User: My target is a sulfotransferase family 2 domain-containing protein from Halorhodospira, possibly just one domain of it.

Target sequence: MTVISHRHQFVFIKTRKTAGSSLELALAKHAGPDDVITPVAEGQRKELGFPGPQNDRFLDNVRPGAVVRGLQGYADDPLAGERTWLQALRDATPSFYHQHMSARHVRQQLGAQRWARYFTFTVERNPWALAVSRYRYRHKQGKASDSFREFLDSGIMARKSNFKLYADGERPMVDYIVRMEHLAEDLAEASERIGYPENLAELIQGIHAKSGGGKVDYRAYYDDACREIVARECAREIELMGYTFEPSQAKPRD

Starting minibinder, 87 residues: VSEEDVQELAKVVRENSDDLDKILAANERKFSKEIEVVLAYLRENKGNLDEDKAFRKIAKVMGAQQDLLDRAFEQADKDDGDDDDDD

Computed backbone of the complex, before any changes:
Amino acid sequence: MTVISHRHQFVFIKTRKTAGSSLELALAKHAGPDDVITPVAEGQRKELGFPGPQNDRFLDNVRPGAVVRGLQGYADDPLAGERTWLQALRDATPSFYHQHMSARHVRQQLGAQRWARYFTFTVERNPWALAVSRYRYRHKQGKASDSFREFLDSGIMARKSNFKLYADGERPMVDYIVRMEHLAEDLAEASERIGYPENLAELIQGIHAKSGGGKVDYRAYYDDACREIVARECAREIELMGYTFEPSQAKPRD
Amino acid sequence: VSEEDVQELAKVVRENSDDLDKILAANERKFSKEIEVVLAYLRENKGNLDEDKAFRKIAKVMGAQQDLLDRAFEQADKDDGDDDDDD
């Protein structure tokens, strides 16, 4: 989770290696004062002059008297309903949000009524391309001596699944999944559904082009064994999105 | 906030992707003594409370809870594997 807009009534659930930071910056541009923004690419955000982190910490914009009064009742009866003191304060303080939270965590904090009313969306990516992006990042950190096969054998694709971030068990719990392979088309659609003040596809294009992008044919990393590891560990994303190993597939939209 | 506390709460974060309340409860247990000191202060001064002083005591504990949560979520993400948000 990264951005909750009360002004525009949307929730963006951040996924990994899916241009998530660029999209977060784009979504922060028109944020209202009550919108939730978690930290993201702070150097680039400051250069662009976009709204920074807000309403994601317990003490943001609190009224001291409301906090003290909220805890007075808890101090008198702390065992009522098996509550934590943070739960006792949920009406007096902002809810806690973190950029690595799942959609389930965000829904707990936002509440079921707002979650149902807001447009909820995330981004997915071809899992074979995603695996190569993760492997290349590991090598850029200067800590990797493993082969691509050894990297996949670690189970990282299942362990760090993007599907887990936006699913409730085996089912997605978001309204819309943007395809990274069709980012411009899908963000234009999301912009219309939100009623966003400008086309997100055009906005992210300016931000993302400055960051540089993947220009590698990921297929060059694979043999049949490596393809099968990813196919098995990412089977839910593959079935949901209709991904194939070949990069040219389009997600069915119905 | 000790490194051991961060590692312990990070494990709870990884194990409870479906229930934030369990993570928050585990965080609160790390501050049980500090919380009880604050609650005792509120009870003992009922009817004659210095509101600014009370708030400073509450805010100190909440700030420490916030710092542990932030670090635990970051550590849990690193423990799942080296990765970042960017493509």

What is the site like?

Expert: It spans a largely hydrophobic surface around target F58, V67, L71, W85 and F96, and a basic region around target K14, R16, R134 and K160. Every structure and binding effect here is computed, not measured. Each mutant is compared with the parent, the best design so far.

User: Do binder mutations L42→G and D80→G hurt or help binding?

Expert: Neither, by prediction, so the parent stays. G42 gives up most of leucine's contact with target L71 and A75. G80 stops resting against target K160 but keeps the backbone hydrogen bond to R159, which needs no side chain. New contacts elsewhere may compensate.

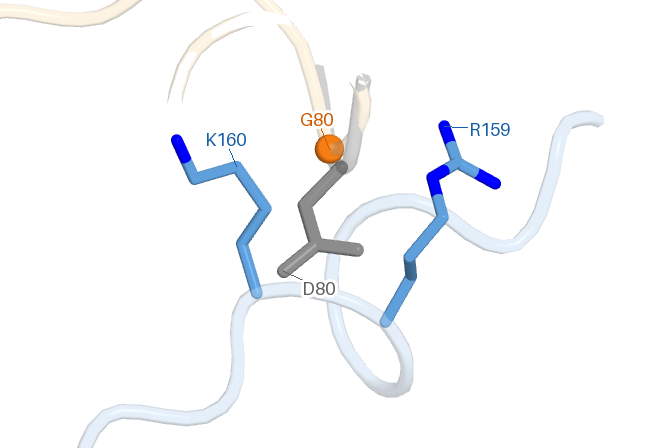
D80→G beside target R159 and K160, with the old side chain gray, the new one orange and target residues blue. Each close-up shows one of several predicted models, with close polar atoms joined by dashes; the text counts only contacts that most of the models share.

User: Is the D70→H, D83→S mutant worse than the parent?

Expert: No, it is predicted to be better, and becomes the parent. H70 trades a salt bridge with target R57 for contact with P39. S83 gives up one with target R134, but hydrogen-bonds to Y137 and, through its backbone, to K17. A small hydroxyl may suit that spot, though either mutation could be responsible.

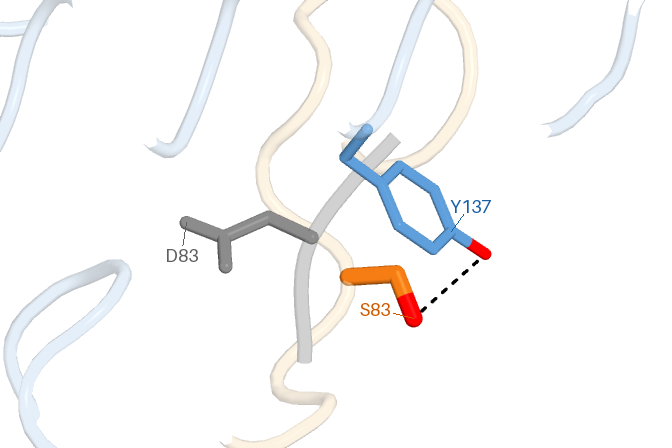
D83→S near target Y137, with the old binder laid onto the new pose.

User: What happens to binding with L39→I and D87→Y?

Expert: Predicted binding decreases. I39 still meets target Y74 and A75, swapping W85 for L71. Y87 reaches target M180 and H208 but loses aspartate's salt bridge to R125, a charge pairing that the added surface may not replace.

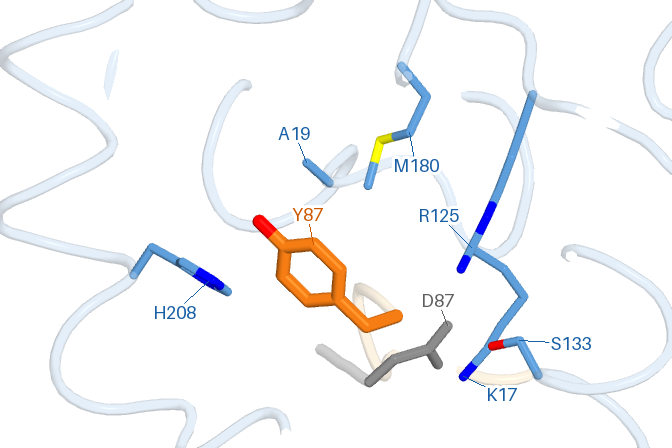
D87→Y among target R125, S133, M180 and H208.

User: Would S17→D, E34→P and I35→M be a step backward?

Expert: Yes, modelled binding worsens. D17 gains a salt bridge to target K164, and M35 touches W85 as isoleucine does. Position 34 has no stable contact either way, but proline may distort the binder's second helix, whose E28 and V38 lose contacts with target W85.

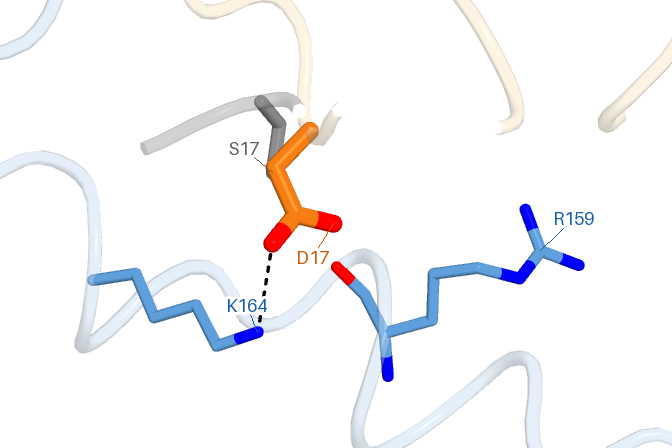
S17→D near target R159 and K164.

User: Is Q66→N with F73→L an upgrade or a downgrade?

Expert: A large predicted downgrade. Binder Q66 hydrogen-bonds to the backbone of target D56 and F58 and lies against R57, F58 and F96. The shorter asparagine keeps only R57. L73 retains target H98 but loses F96. Both side chains seem to lack the reach.

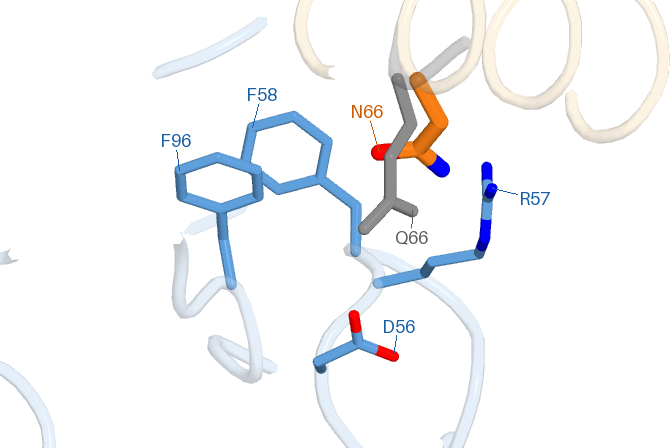
Q66→N with target D56, R57, F58 and F96.

User: Do F55→Y, Q66→N and H70→D help or hurt?

Expert: They are predicted to hurt. Y55 keeps target P64 and V67 but loses L59, V62 and V68. N66 again forfeits the hydrogen bonds to the target backbone. D70 regains its salt bridge to target R57, while binder D67 loses its own, so the acids may simply exchange roles.

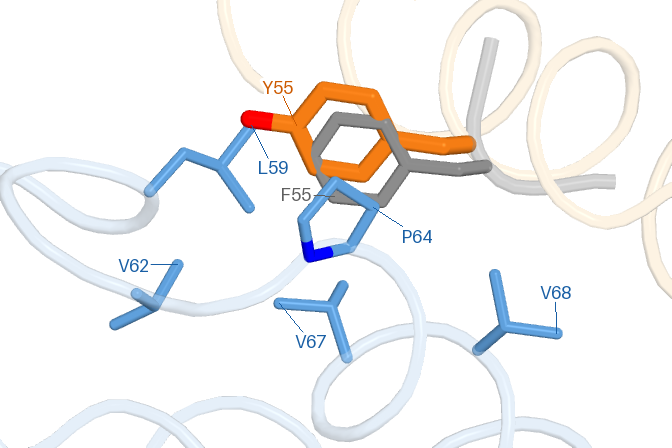
F55→Y beside target L59, V62, P64, V67 and V68.

User: Does the S17→D, I35→M, F55→Y mutant bind less well than the parent?

Expert: No, it is computed to be about equivalent, and the parent stays. D17 pairs with target K160, M35 touches L71 as well as W85, and Y55 keeps phenylalanine's partners except L59. This casts suspicion on the proline and asparagine that accompany these mutations in the earlier mutants.

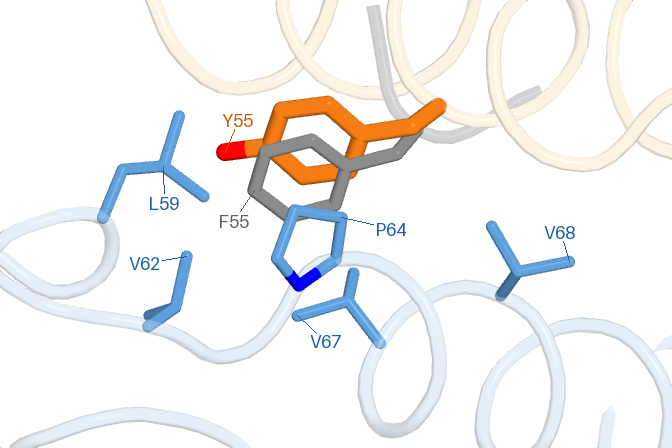
F55→Y with target L59, V62, P64, V67 and V68.

User: Suppose I introduce L24→M, L49→Q and S83→F. What does binding do?

Expert: It is expected to fall. M24 gains contact with target F58 and L86, and Q49 hydrogen-bonds to Q72 where leucine only leans on it. But F83 loses serine's hydrogen bonds to target Y137 and K17, and neighboring binder D84 lets go of target K14 and S21. The ring may disrupt this polar network.

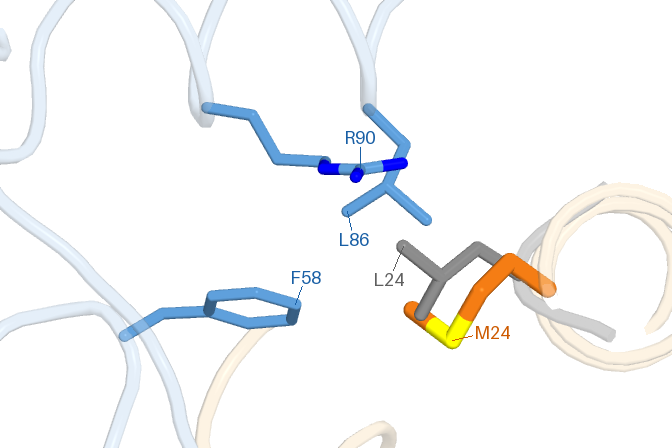
L24→M near target F58, L86 and R90.

User: Would D18→M and D84→L set the binder back?

Expert: Yes, predicted binding worsens sharply. M18, replacing a loosely engaged aspartate, lies along target R159, K160, K164 and L165. L84 touches target K14, R16, Q99 and H100, but loses the salt bridge to K14 and hydrogen bond to S21. Hydrophobic side chains are probably poor substitutes for acids among these positive charges.

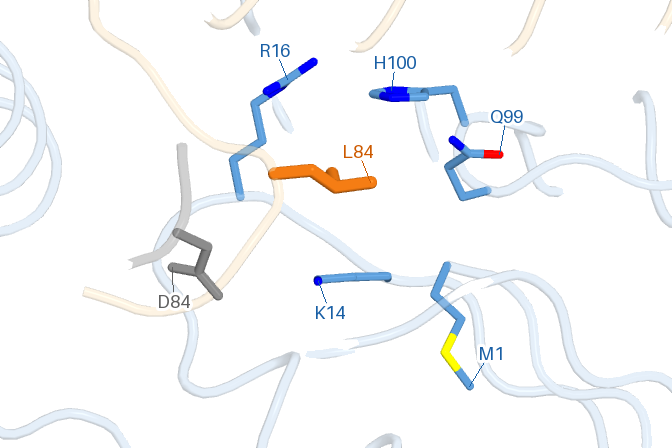
D84→L near target K14, R16, Q99 and H100, with the old binder laid onto the new pose.

User: Upgrade or downgrade: L24→F, Q66→L and D85→Y?

Expert: A steep downgrade in the predictions. F24 gains contact with target L86 and F96, and binder Y85 shifts from target Y137 to S211. L66 still meets target F58 and F96, but its side chain cannot hydrogen-bond to their surrounding backbone. Together with the asparagine results, this suggests position 66 needs both length and an amide.

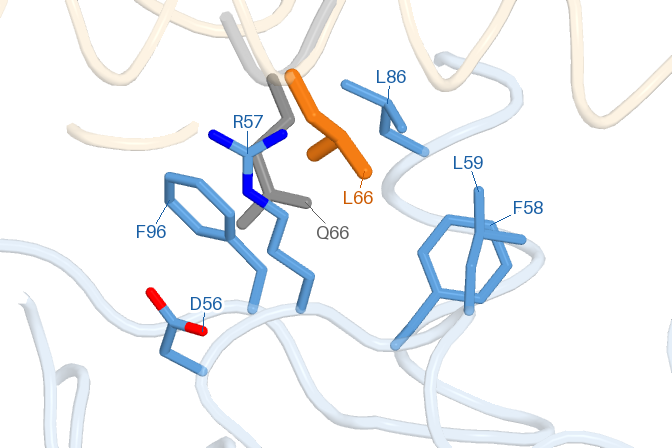
Q66→L with target D56, R57, F58 and F96.

User: Tell me whether R14→Y, I35→M and R43→K hurt or help.

Expert: They hurt modelled binding. Binder Y14 settles against target K160, whereas the arginine only grazes R159. M35 keeps target W85, but K43 loses arginine's contact with A75. Binder V38 and V61 also slip off target W85. These contacts don't single out a cause.

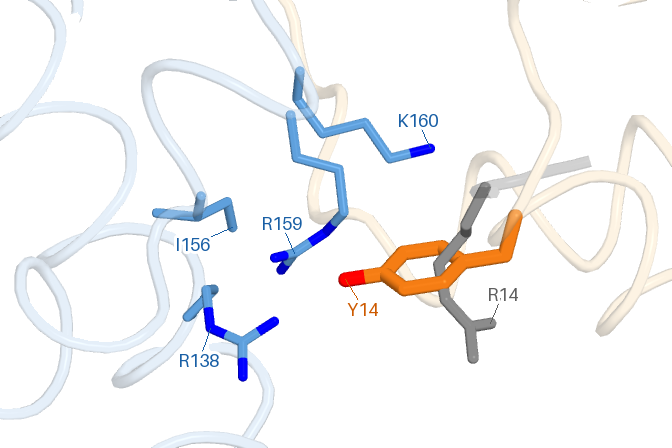
R14→Y near target R138, I156, R159 and K160.

User: Is the D18→Q, D80→E, D84→Q mutant worse than the parent?

Expert: Yes, it is predicted to be worse. Q18 adds a backbone hydrogen bond with target R104. E80 keeps the salt bridge to target R159 but not K160. Neutral Q84 loses target K14 and S21 and only brushes K17. Weaker charge pairing is a plausible explanation.

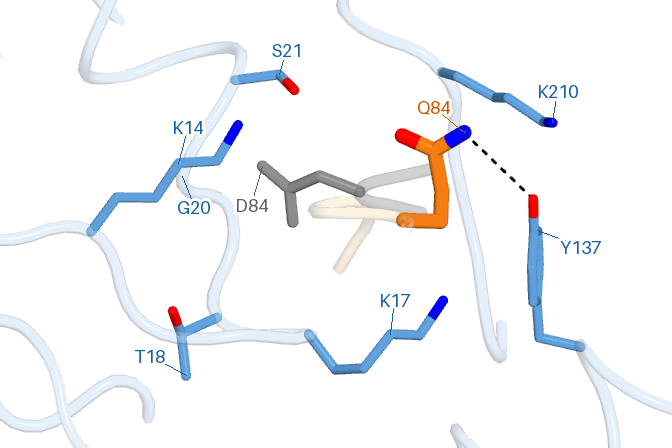
D84→Q near target K14, K17 and S21.

User: I'm considering D21→E, F55→Y and Q65→F. What happens to binding?

Expert: Predicted binding increases, and this mutant becomes the parent. E21 keeps the salt bridge to target R90 while losing Q87, and Y55 keeps all of phenylalanine's partners. F65 exchanges a hydrogen bond to target W85 for hydrophobic contact with F58 and L86, while binder E28 gains hydrogen bonds to target T84, W85 and L86. The ring at 65 is an appealing explanation, but it isn't tested alone.

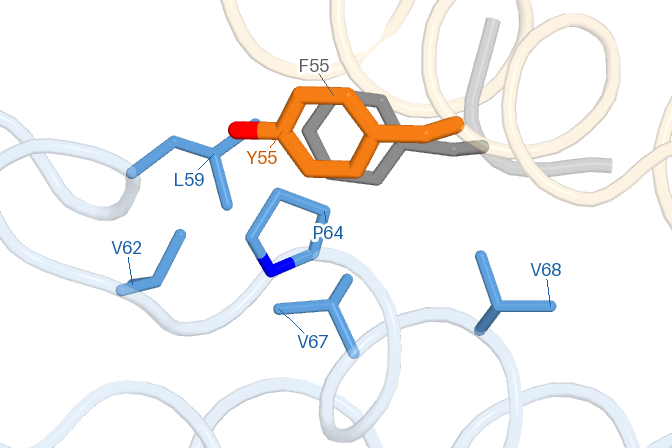
F55→Y alongside target L59, V62, P64, V67 and V68.

User: Would E28→Y, E51→L and F65→I be a step backward?

Expert: Yes, a large one by prediction. Y28 lies against target W85, L86 and R90 but loses glutamate's hydrogen bonds to T84, W85 and L86. The smaller I65 keeps target F58 and loses L86. L51 makes firmer contact with target V68, apparently too little to compensate.

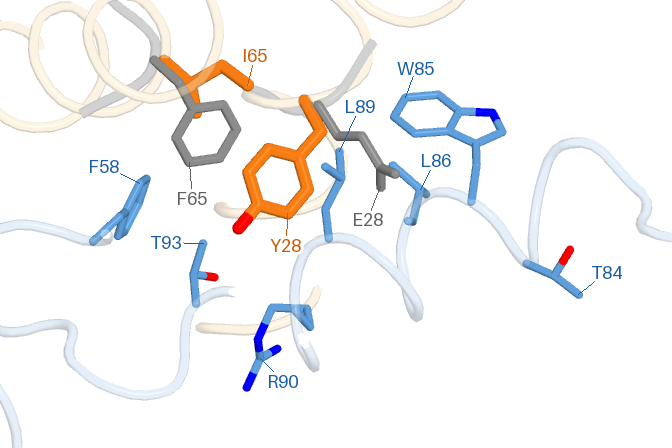
E28→Y and F65→I around target F58, T84, W85, L86 and R90.

User: Are F73→I, D79→P and D85→A an upgrade or a downgrade?

Expert: A computed downgrade. I73 keeps target H98 and adds Q99 and H100, while position 85 makes little contact either way. P79 loses the backbone hydrogen bond to target R138 and may unsettle the end of the binder's third helix.

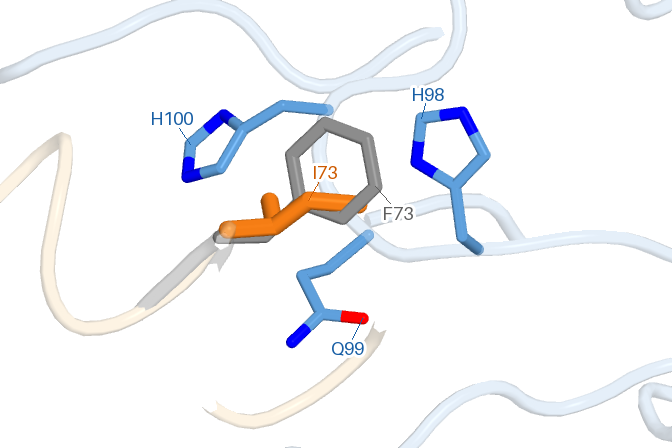
F73→I beside target H98, Q99 and H100.

User: Do L39→D, F65→W and D84→E help or hurt?

Expert: They hurt predicted binding badly. D39 hydrogen-bonds to target Y74 but abandons leucine's hydrophobic contacts with L71, Y74 and A75. The bulkier W65 keeps target L86 and trades F58 for R90. E84 loses target K14 and S21 despite retaining its charge, so length probably matters there too.

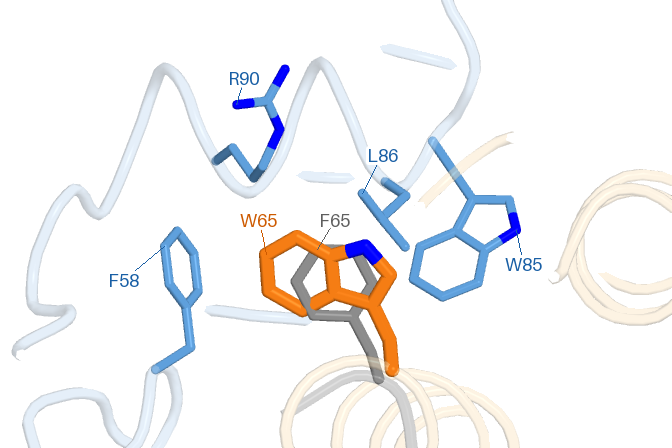
F65→W among target F58, W85, L86 and R90.

User: Does the L20→F, L69→P, D82→T mutant bind worse than the parent?

Expert: Yes, according to the prediction. F20 meets target F96 and H98 just as leucine does. P69 loses target F96 and puts proline inside a helix. T82 stays beside target R16, R134 and K160 but cannot form aspartate's salt bridges with them. Either loss could matter.

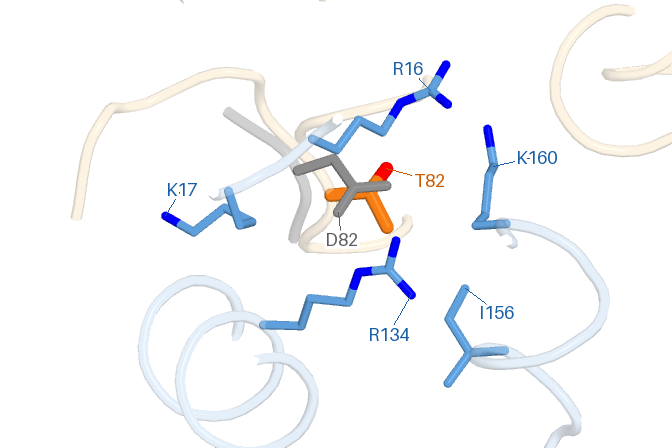
D82→T near target R16, R134 and K160.

User: Which design comes out best overall?

Expert: The one carrying D21→E, F55→Y, Q65→F, D70→H and D83→S. It is predicted to bind better than the start, with a confidently modelled interface.

Final sequence: VSEEDVQELAKVVRENSDDLEKILAANERKFSKEIEVVLAYLRENKGNLDEDKAYRKIAKVMGAFQDLLHRAFEQADKDDGDSDDDD

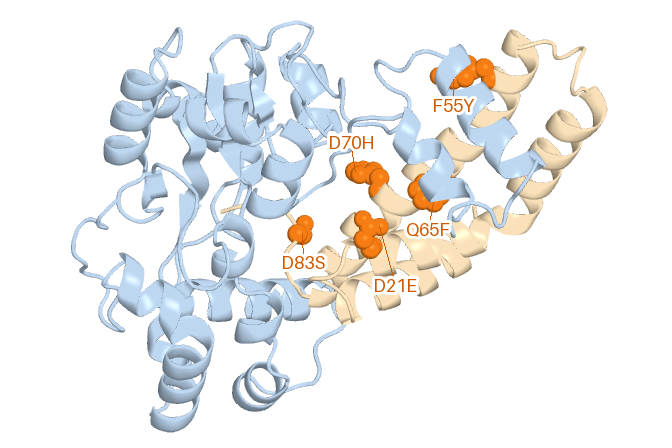
The whole final complex, with the target pale blue, the binder pale orange and side chains that differ from the start as orange spheres.

User: So what does this target want from a binder?

Expert: The predictions favor hydrophobic side chains at the core with well-placed polar ones around them, though the mutations come in groups and individual roles are inferred.

On the binder, they favor phenylalanine at 65 against target F58 and L86, leucine at 39 against L71, Y74 and A75, and phenylalanine at 73 by H98. Position 55 seems to accept either phenylalanine or tyrosine. Binder Q66 supplies hydrogen bonds to the backbone of target D56 and F58, and binder E28 to target T84, W85 and L86.

In the basic region, they favor binder aspartates: D82 for target R16, R134 and K160, D84 for K14 and S21, and D87 for R125. A small serine at 83 suits target Y137.

They disfavor prolines in the binder's helices, shortening Q66 or making it hydrophobic, and replacing D84, even with glutamate. Extra hydrophobic contact rarely appears to repay a lost salt bridge or hydrogen-bond network.